# Nanobody variants against a DUF2023 domain-containing protein

The nanobody covered a surface of helices, strands and loops on a DUF2023 domain-containing protein from a Bacteroidales bacterium, where hydrophobic side chains lay among charged ones. All structures and binding effects here were computed rather than measured, and experiments might disagree.

Target sequence: MTYKQHSDADFKVFVHHIYEYQKGLRNLVLHTMSATAKEEVVGYLLRKKIAFHINEVSKNRINVFFGDVRCVNIVKSFNFSSLTHLTDEQDFILGIMLGYDQRLQCERFLKRKSMFTVRQQDESIHKICV

Starting nanobody: QVQLVESGGGLVQTGGSLRLSCAASGRTSNVYLMGWFRQAPGKEREFVSSILLYLSETFYANSVKGRFTISRDNAKNTVYLQMNSLKAEDTAVYYCAALENVYDNLFRPSNVDYWGQGTQVTVSS

Folding the sequences together gives this model.
Amino acid sequence: MTYKQHSDADFKVFVHHIYEYQKGLRNLVLHTMSATAKEEVVGYLLRKKIAFHINEVSKNRINVFFGDVRCVNIVKSFNFSSLTHLTDEQDFILGIMLGYDQRLQCERFLKRKSMFTVRQQDESIHKICV
Amino acid sequence: QVQLVESGGGLVQTGGSLRLSCAASGRTSNVYLMGWFRQAPGKEREFVSSILLYLSETFYANSVKGRFTISRDNAKNTVYLQMNSLKAEDTAVYYCAALENVYDNLFRPSNVDYWGQGTQVTVSS
């Protein structure tokens, strides 16, 4: 069984992201990986004294947020169970903290606000399903 | 949310021993640090001991080193505080505490996420 080999690949990507954070290239990292790696990842972050928050996506998958303590605390303050349940404002803040293209994040935010406004009017008038 | 339930407090003579337990229940998957604080009458709540669950690393206040031992049940979300060679100054309400955010590995009352209701320990001369 090549269990270690599969785990090593995911863990190597995680460690590369640690390096990026430590060099100041990123302030907040989101790494989605197998839930089976949780103990190893948490141990690593604790030994390195890096702030983190883990969001359990499913029984098999976790979202590992790590980086600057202020960024991590903001993520924790969203108190979400799923990234799909973030408010438009929370989604925007997260995208900016993760270092995504700022212009694209602004466009995403405006679309979500516009689509939400139009959808509410349309669904109020034409709502058919439960 | 996480609920913490302490047990094992009581009255004991100087030089005696007590074992405190703290059972955690609820959504415990992100609890990474558990430990004990104590509060004597008229004093602030002070750190006693903690255990970093994923690394099994233990920490002690200087006043209890060599006398108190913190441990965990690997199969349960339960931590224990074995208190030996008890002194009058150990008299206090002992509180179990749990932390989901361990970014500085320091356990302070201001950053504790969950508290137990406390258990009284009284050491008589």

Numbering runs sequentially along each chain, without an antibody scheme. Mutations always refer to the binder.

## 1. Asn101Pro, Tyr103Ser

In CDR3, Asn101 hydrogen-bonded to target Lys76, and Tyr103 lay against target Ala51 and Val69. Replacing both was predicted to destabilize the complex, and the starting design remained the running best. No reliable binding arrangement emerged. Proline may have constrained the loop, while serine offered little to cover a hydrophobic patch.

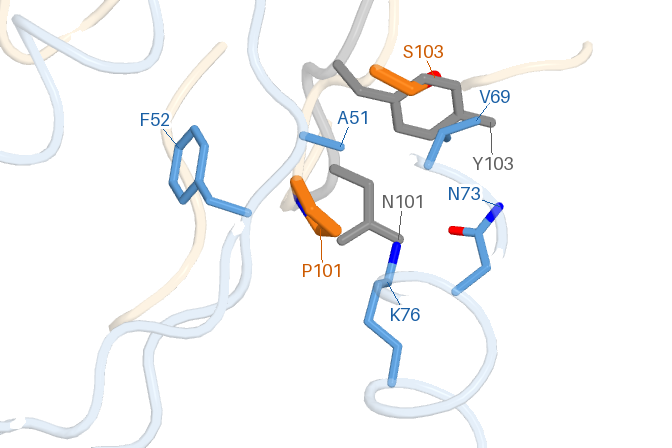
Asn101Pro and Tyr103Ser near target Ala51, Val69 and Lys76, with old side chains gray, new ones orange and target residues blue. In every panel, a dashed line is a polar contact in that particular model; the text goes by what most predictions agree on, which may be fewer bonds.

## 2. Asn101Met, Tyr103Leu

The same residues, facing target Lys76, Ala51 and Val69, were replaced by aliphatic ones. With both included, the binder was expected to outbind the starting design, and it became the running best. Met101 reached target Val72 and Asn73, Leu103 kept the Ala51 and Val69 contacts, and binder Glu100 settled against target Lys76. Flexible nonpolar side chains probably suited this valine-rich patch.

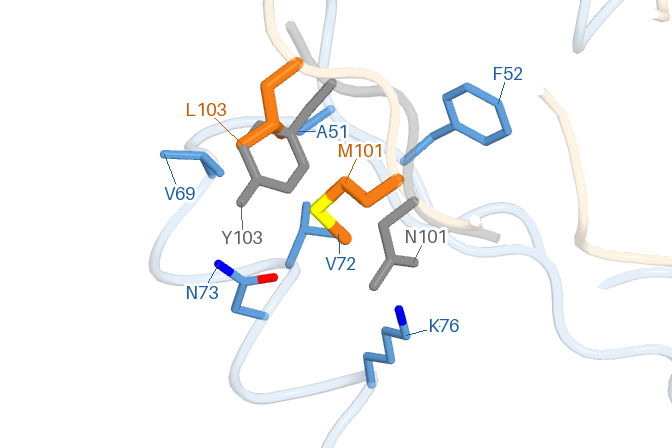
Asn101Met and Tyr103Leu beside target Ala51, Val69, Val72 and Asn73.

## 3. Asn30Gln, Tyr32Glu, Glu100Thr, Leu103Phe

Asn30 hydrogen-bonded to the backbone of target Ile54, and Tyr32 rested on target Val42 and Phe52. Glu100 formed a salt bridge with target Lys76, while Leu103 covered target Ala51 and Val69. After these mutations, predicted affinity fell far below the running best. The binder's position became uncertain. Removing a salt bridge and placing charge on a hydrophobic surface were both plausible causes.

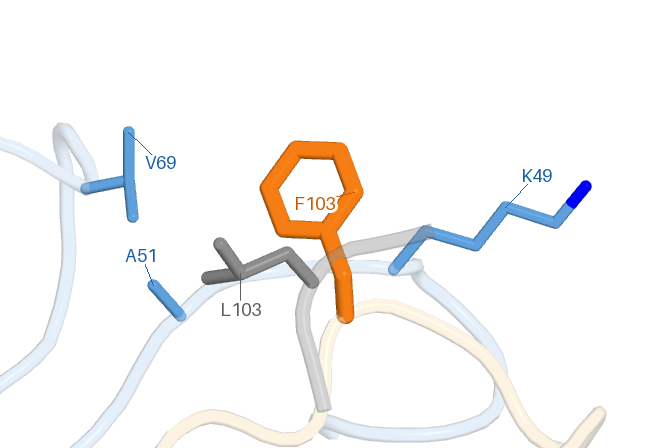
Leu103Phe near target Lys49, Ala51 and Val69.

## 4. Tyr32Asp, Leu55Phe

Tyr32 touched target Val42 and Phe52, and Leu55 in CDR2 sat against target Gly43, Leu46 and Arg47. The modelled outcome was a strongly destabilized complex, with no trustworthy geometry. Aspartate is costly to bury, and a rigid ring may have fitted poorly where leucine nestled over the helix's glycine.

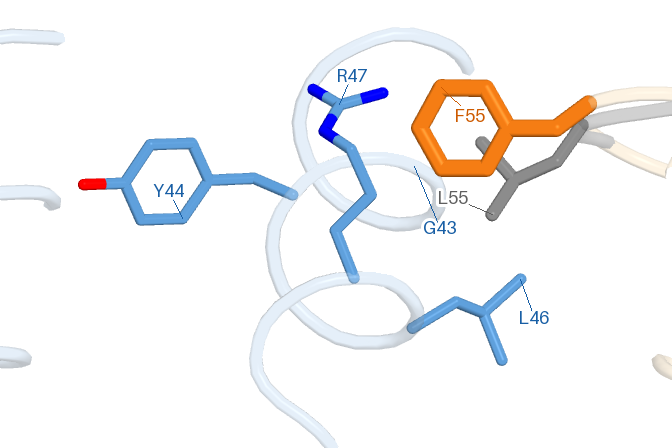
Leu55Phe near target Gly43, Leu46 and Arg47, with the variant laid onto the earlier design's pose.

## 5. Tyr54Asp, Val102Leu, Leu103Asp, Asp113Glu

Tyr54 contacted target Glu39 and Val42, Val102 met target Leu46, Leu103 covered target Ala51 and Val69, and Asp113 paired with target Lys76. With these mutations, the binder was predicted to underperform the running best by a wide margin. It could not be placed reliably. The new aspartates were the likeliest culprits, one facing a like charge and the other a nonpolar patch.

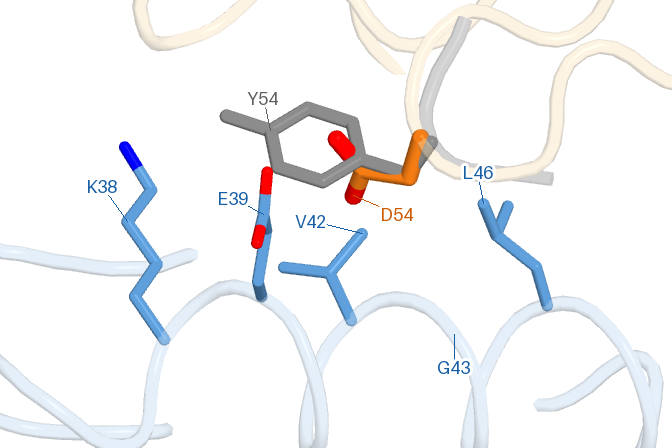
Tyr54Asp near target Lys38, Glu39 and Val42, with the variant laid onto the earlier design's pose.

## 6. Met101Asn, Asp104Gly, Asn105Asp

Met101 lay against target Val72 and Asn73, Asp104 had no lasting partner, and Asn105 grazed target Lys49. The variant showed a loss in computed affinity. Asn101 hydrogen-bonded to target Asn73, but neither Gly104 nor Asp105 engaged the target steadily, and binder Glu100 lost its packing against target Lys76. The hydrogen bond may have been a poor trade for nonpolar contact, and glycine may have loosened the loop.

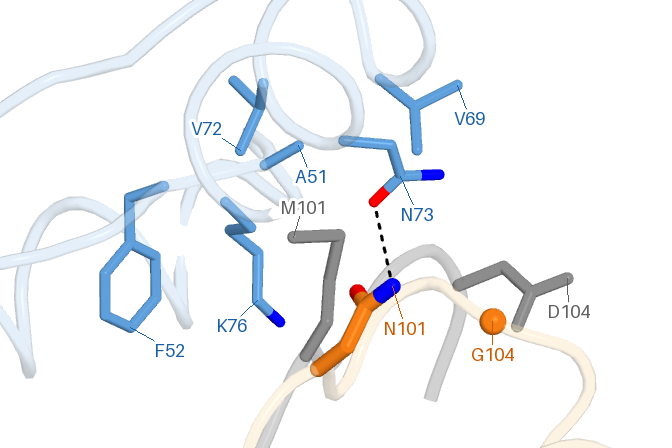
Met101Asn and Asp104Gly near target Val72, Asn73 and Lys76.

## 7. Met101Trp, Leu103Gln

Met101 touched target Val72 and Asn73, and Leu103 touched target Ala51 and Val69. Changing both destabilized the modelled complex. Trp101 spread across target Ala51, Val69, Asn73 and Lys76, while Gln103 only brushed target Lys49. The large ring apparently took over leucine's patch without making up for the original pair.

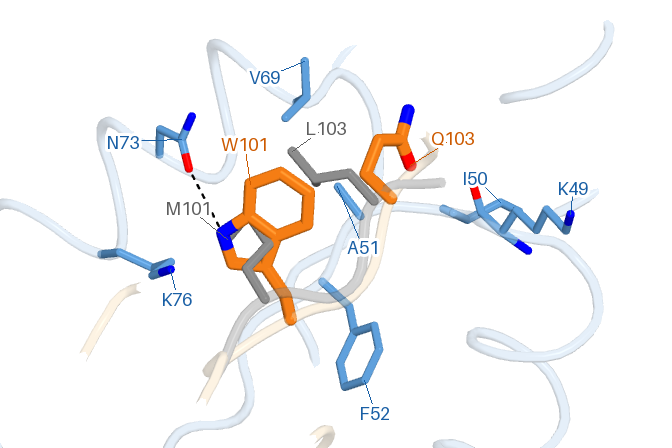
Met101Trp and Leu103Gln near target Lys49, Ala51, Val69 and Asn73.

## 8. Asn30Tyr, Tyr32Gln, Leu55Tyr

Asn30 bonded to the backbone of target Ile54, Tyr32 met target Val42 and Phe52, and Leu55 met target Gly43, Leu46 and Arg47. A binder carrying all three mutations was expected to fall far short of the running best. No dependable complex was obtained. The tyrosines may have been too bulky for a short-range hydrogen bond and a close helix contact.

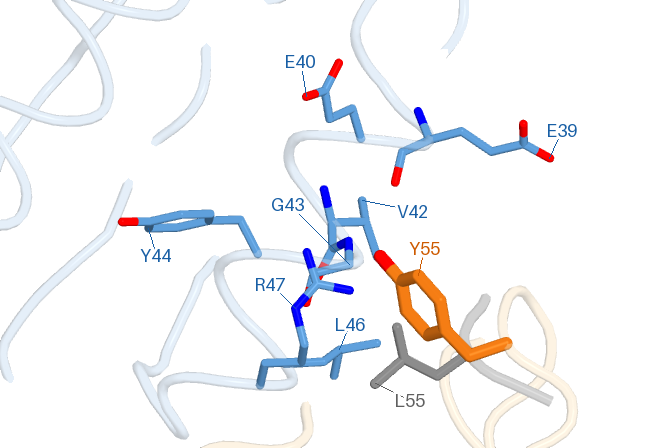
Leu55Tyr near target Gly43, Leu46 and Arg47, with the variant laid onto the earlier design's pose.

## 9. Leu99Ile, Asn105Asp, Pro109Glu

In CDR3, Leu99 and Pro109 made no steady target contact, and Asn105 skimmed target Lys49. These mutations brought a gain in predicted affinity and were carried forward. Asp105 formed a salt bridge with target Lys49, while Ile99 and Glu109 remained unengaged. Binder Met101 shifted from target Asn73 toward Val69, and binder Asp113 lost its bridge to target Lys76. The new charge pair probably helped, though its absence in variant 6 suggested that it depended on the surrounding loop.

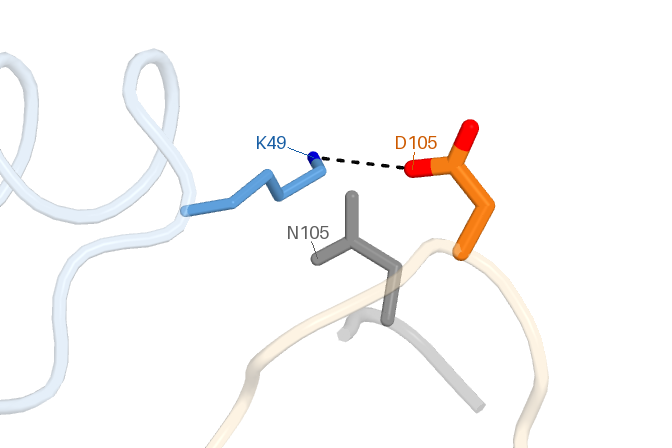
Asn105Asp beside target Lys49.

## 10. Ser29Ile, Tyr32Asn, Leu33Ile

In CDR1, the Ser29 backbone hydrogen-bonded to target Lys38, Tyr32 covered target Val42, Leu46 and Phe52, and Leu33 had no steady partner. The computed effect was a less stable complex than the running best. Ile29 kept the backbone bond and added packing against target Lys38, Ile54 and Glu56, while binder Asn30 gained contacts with target His53 and Ile54. However, Asn32 touched only Phe52, Ile33 stayed unengaged, and binder Leu52 left target Leu46. Uncovering Leu46 may have outweighed the gains.

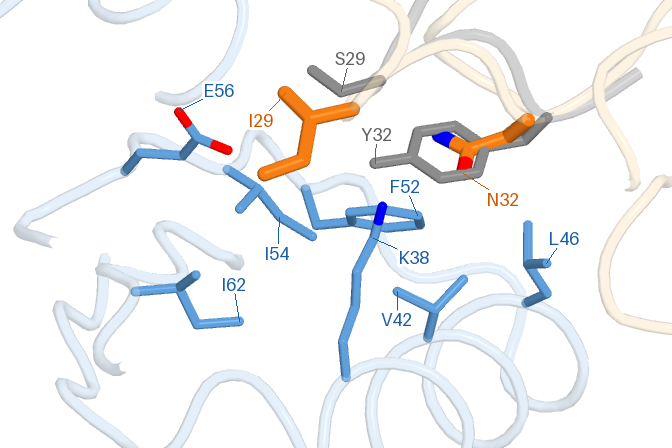
Ser29Ile and Tyr32Asn near target Lys38, Leu46, Phe52 and Ile54.

## 11. Ser29Phe, Tyr32Lys, Leu55Asn, Asp104Asn

Ser29 bonded to target Lys38, and Asp104 lightly touched target Lys49. Tyr32 and Leu55 both contacted target Leu46 and its surroundings. With these mutations, the binder was predicted to bind far more weakly than the running best. Its placement was unresolved. Putting charged and polar groups around Leu46 probably undermined the hydrophobic center of the interface.

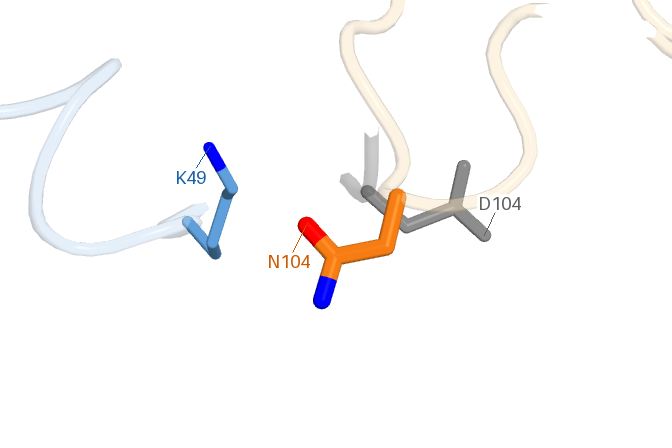
Asp104Asn near target Lys49, with the variant laid onto the earlier design's pose.

## 12. Leu52Ile, Tyr54Phe, Leu55Met

These CDR2 residues lined one target helix: Leu52 at Leu46, Tyr54 at Glu39 and Val42, and Leu55 at Gly43, Leu46 and Arg47. Expected affinity dropped sharply after the changes. No credible arrangement was available to explain why, but such conservative mutations hinted that leucine's shape at 55 or the hydroxyl at 54 mattered.

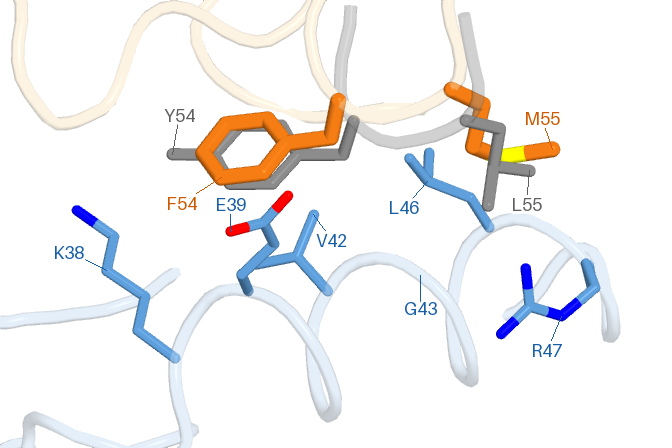
Tyr54Phe and Leu55Met near target Glu39, Val42, Gly43 and Leu46.

## 13. Leu55Phe, Asp105Asn

Leu55 rested on target Gly43, Leu46 and Arg47, and Asp105 paired with target Lys49. The mutations greatly destabilized the predicted complex and left its geometry in doubt. Asparagine could not keep the salt bridge, but the running best before variant 9 had managed with Asn105, which cast more suspicion on the phenylalanine.

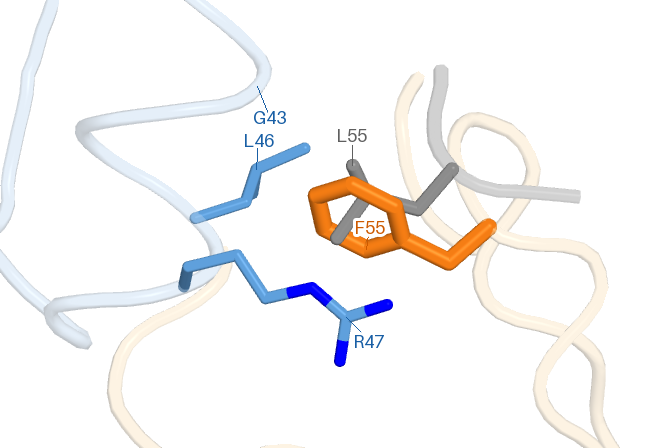
Leu55Phe near target Gly43, Leu46 and Arg47.

## 14. Met101Tyr, Leu103Ala

Met101 and Leu103 shared target Ala51 and Val69, with Met101 also reaching Val72. With both replaced, the binder was expected to trail the running best badly. Tyr101 contacted target Ala51, Phe52, Val72 and Lys76, while Ala103 kept only Val69. Binder Asp113 displaced Glu100 as the salt-bridge partner of target Lys76, and binder Leu52 lost target Leu46. New CDR1 hydrogen bonds to target Lys38 and Glu56 apparently could not offset the disturbed packing.

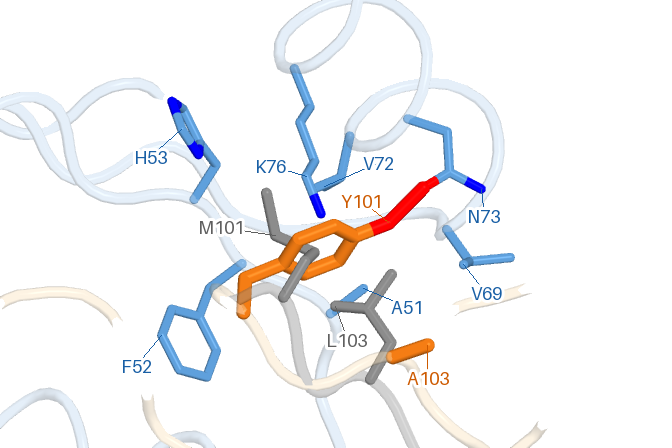
Met101Tyr and Leu103Ala near target Ala51, Val69 and Val72, with the old binder laid onto the new pose.

## 15. Leu55Glu, Asp104Glu

Leu55 lay against target Gly43, Leu46 and Arg47, and Asp104 grazed target Lys49. The pair of mutations caused a large loss in modelled affinity. No convincing binding mode appeared. Although Arg47 offered an opposite charge, position 55 probably needed leucine's nonpolar fit more.

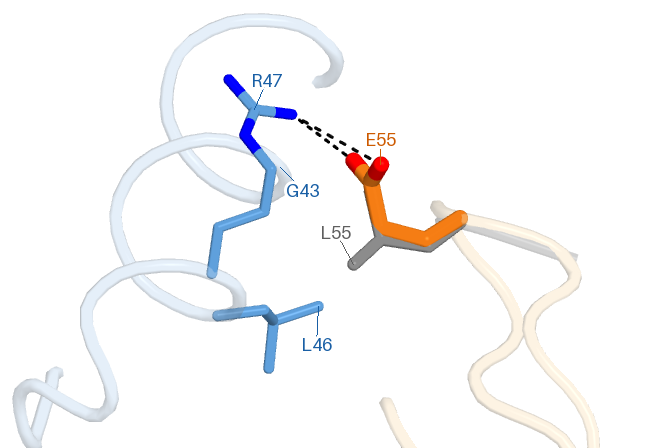
Leu55Glu near target Gly43, Leu46 and Arg47.

## 16. Ser29Ile, Tyr32Asn, Leu52Ile, Ser56Asp

Ser29 bonded to target Lys38, Tyr32 covered target Val42, Leu46 and Phe52, Leu52 touched target Leu46, and Ser56 had no steady partner. The mutations were predicted to stabilize the complex and were kept.

Ile29 retained its backbone bond and lay against target Ile54 and Glu56, while Asn32 contacted both Leu46 and Phe52. Ile52 only brushed Leu46, and Asp56 stayed unengaged. Binder Asn30 gained contacts with target His53 and Ile54, binder Tyr54 hydrogen-bonded to target Lys38, and binder Met101 left target Val69. Variant 10 shared the first two mutations, so the difference lay in keeping Leu33 or adding the CDR2 changes, perhaps through loop positioning.

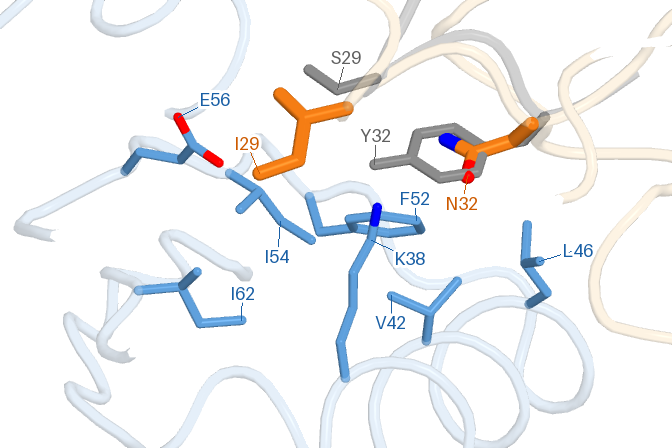
Ser29Ile and Tyr32Asn near target Leu46, Phe52, Ile54 and Glu56.

## The final design

Variant 16 was the best overall, combining its mutations with those of variants 2 and 9. It was predicted to bind far better than the starting nanobody, through a confidently modelled interface.

Final sequence: QVQLVESGGGLVQTGGSLRLSCAASGRTINVNLMGWFRQAPGKEREFVSSIILYLDETFYANSVKGRFTISRDNAKNTVYLQMNSLKAEDTAVYYCAAIEMVLDDLFRESNVDYWGQGTQVTVSS

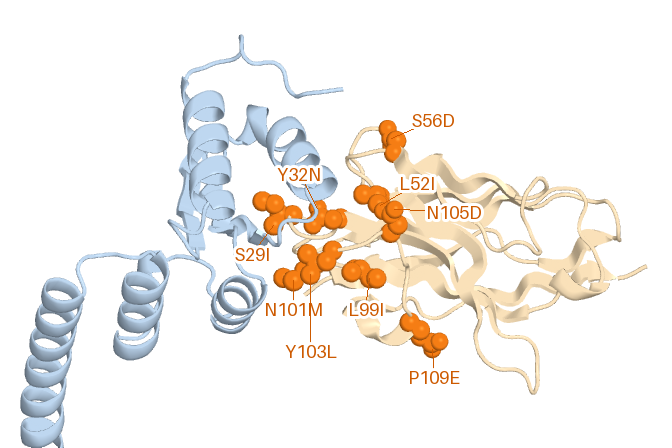
The whole final complex, with the target pale blue, the binder pale orange and side chains that differ from the start as orange spheres.

## What the predictions favored

No mutation was tested alone, so these preferences were inferred from combinations. The predictions favored nonpolar cover around target Leu46, supplied by binder Leu55, Val102 and Tyr54, whose side chain also hydrogen-bonded to target Lys38. They favored the aliphatic binder pair Met101 and Leu103 over target Ala51, Val69 and Val72.

At the edges, binder Glu100 and Asp105 complemented target Lys76 and Lys49, and binder Ile29 and Asn30 supplied packing and hydrogen bonds along the target's His53 to Glu56 strand. Small, neutral Asn32 suited the binder only in the right context.

The changes to avoid were replacing binder Leu55, placing charge at binder positions 32, 54 or 103, and combining an aromatic at 101 with a small or polar residue at 103.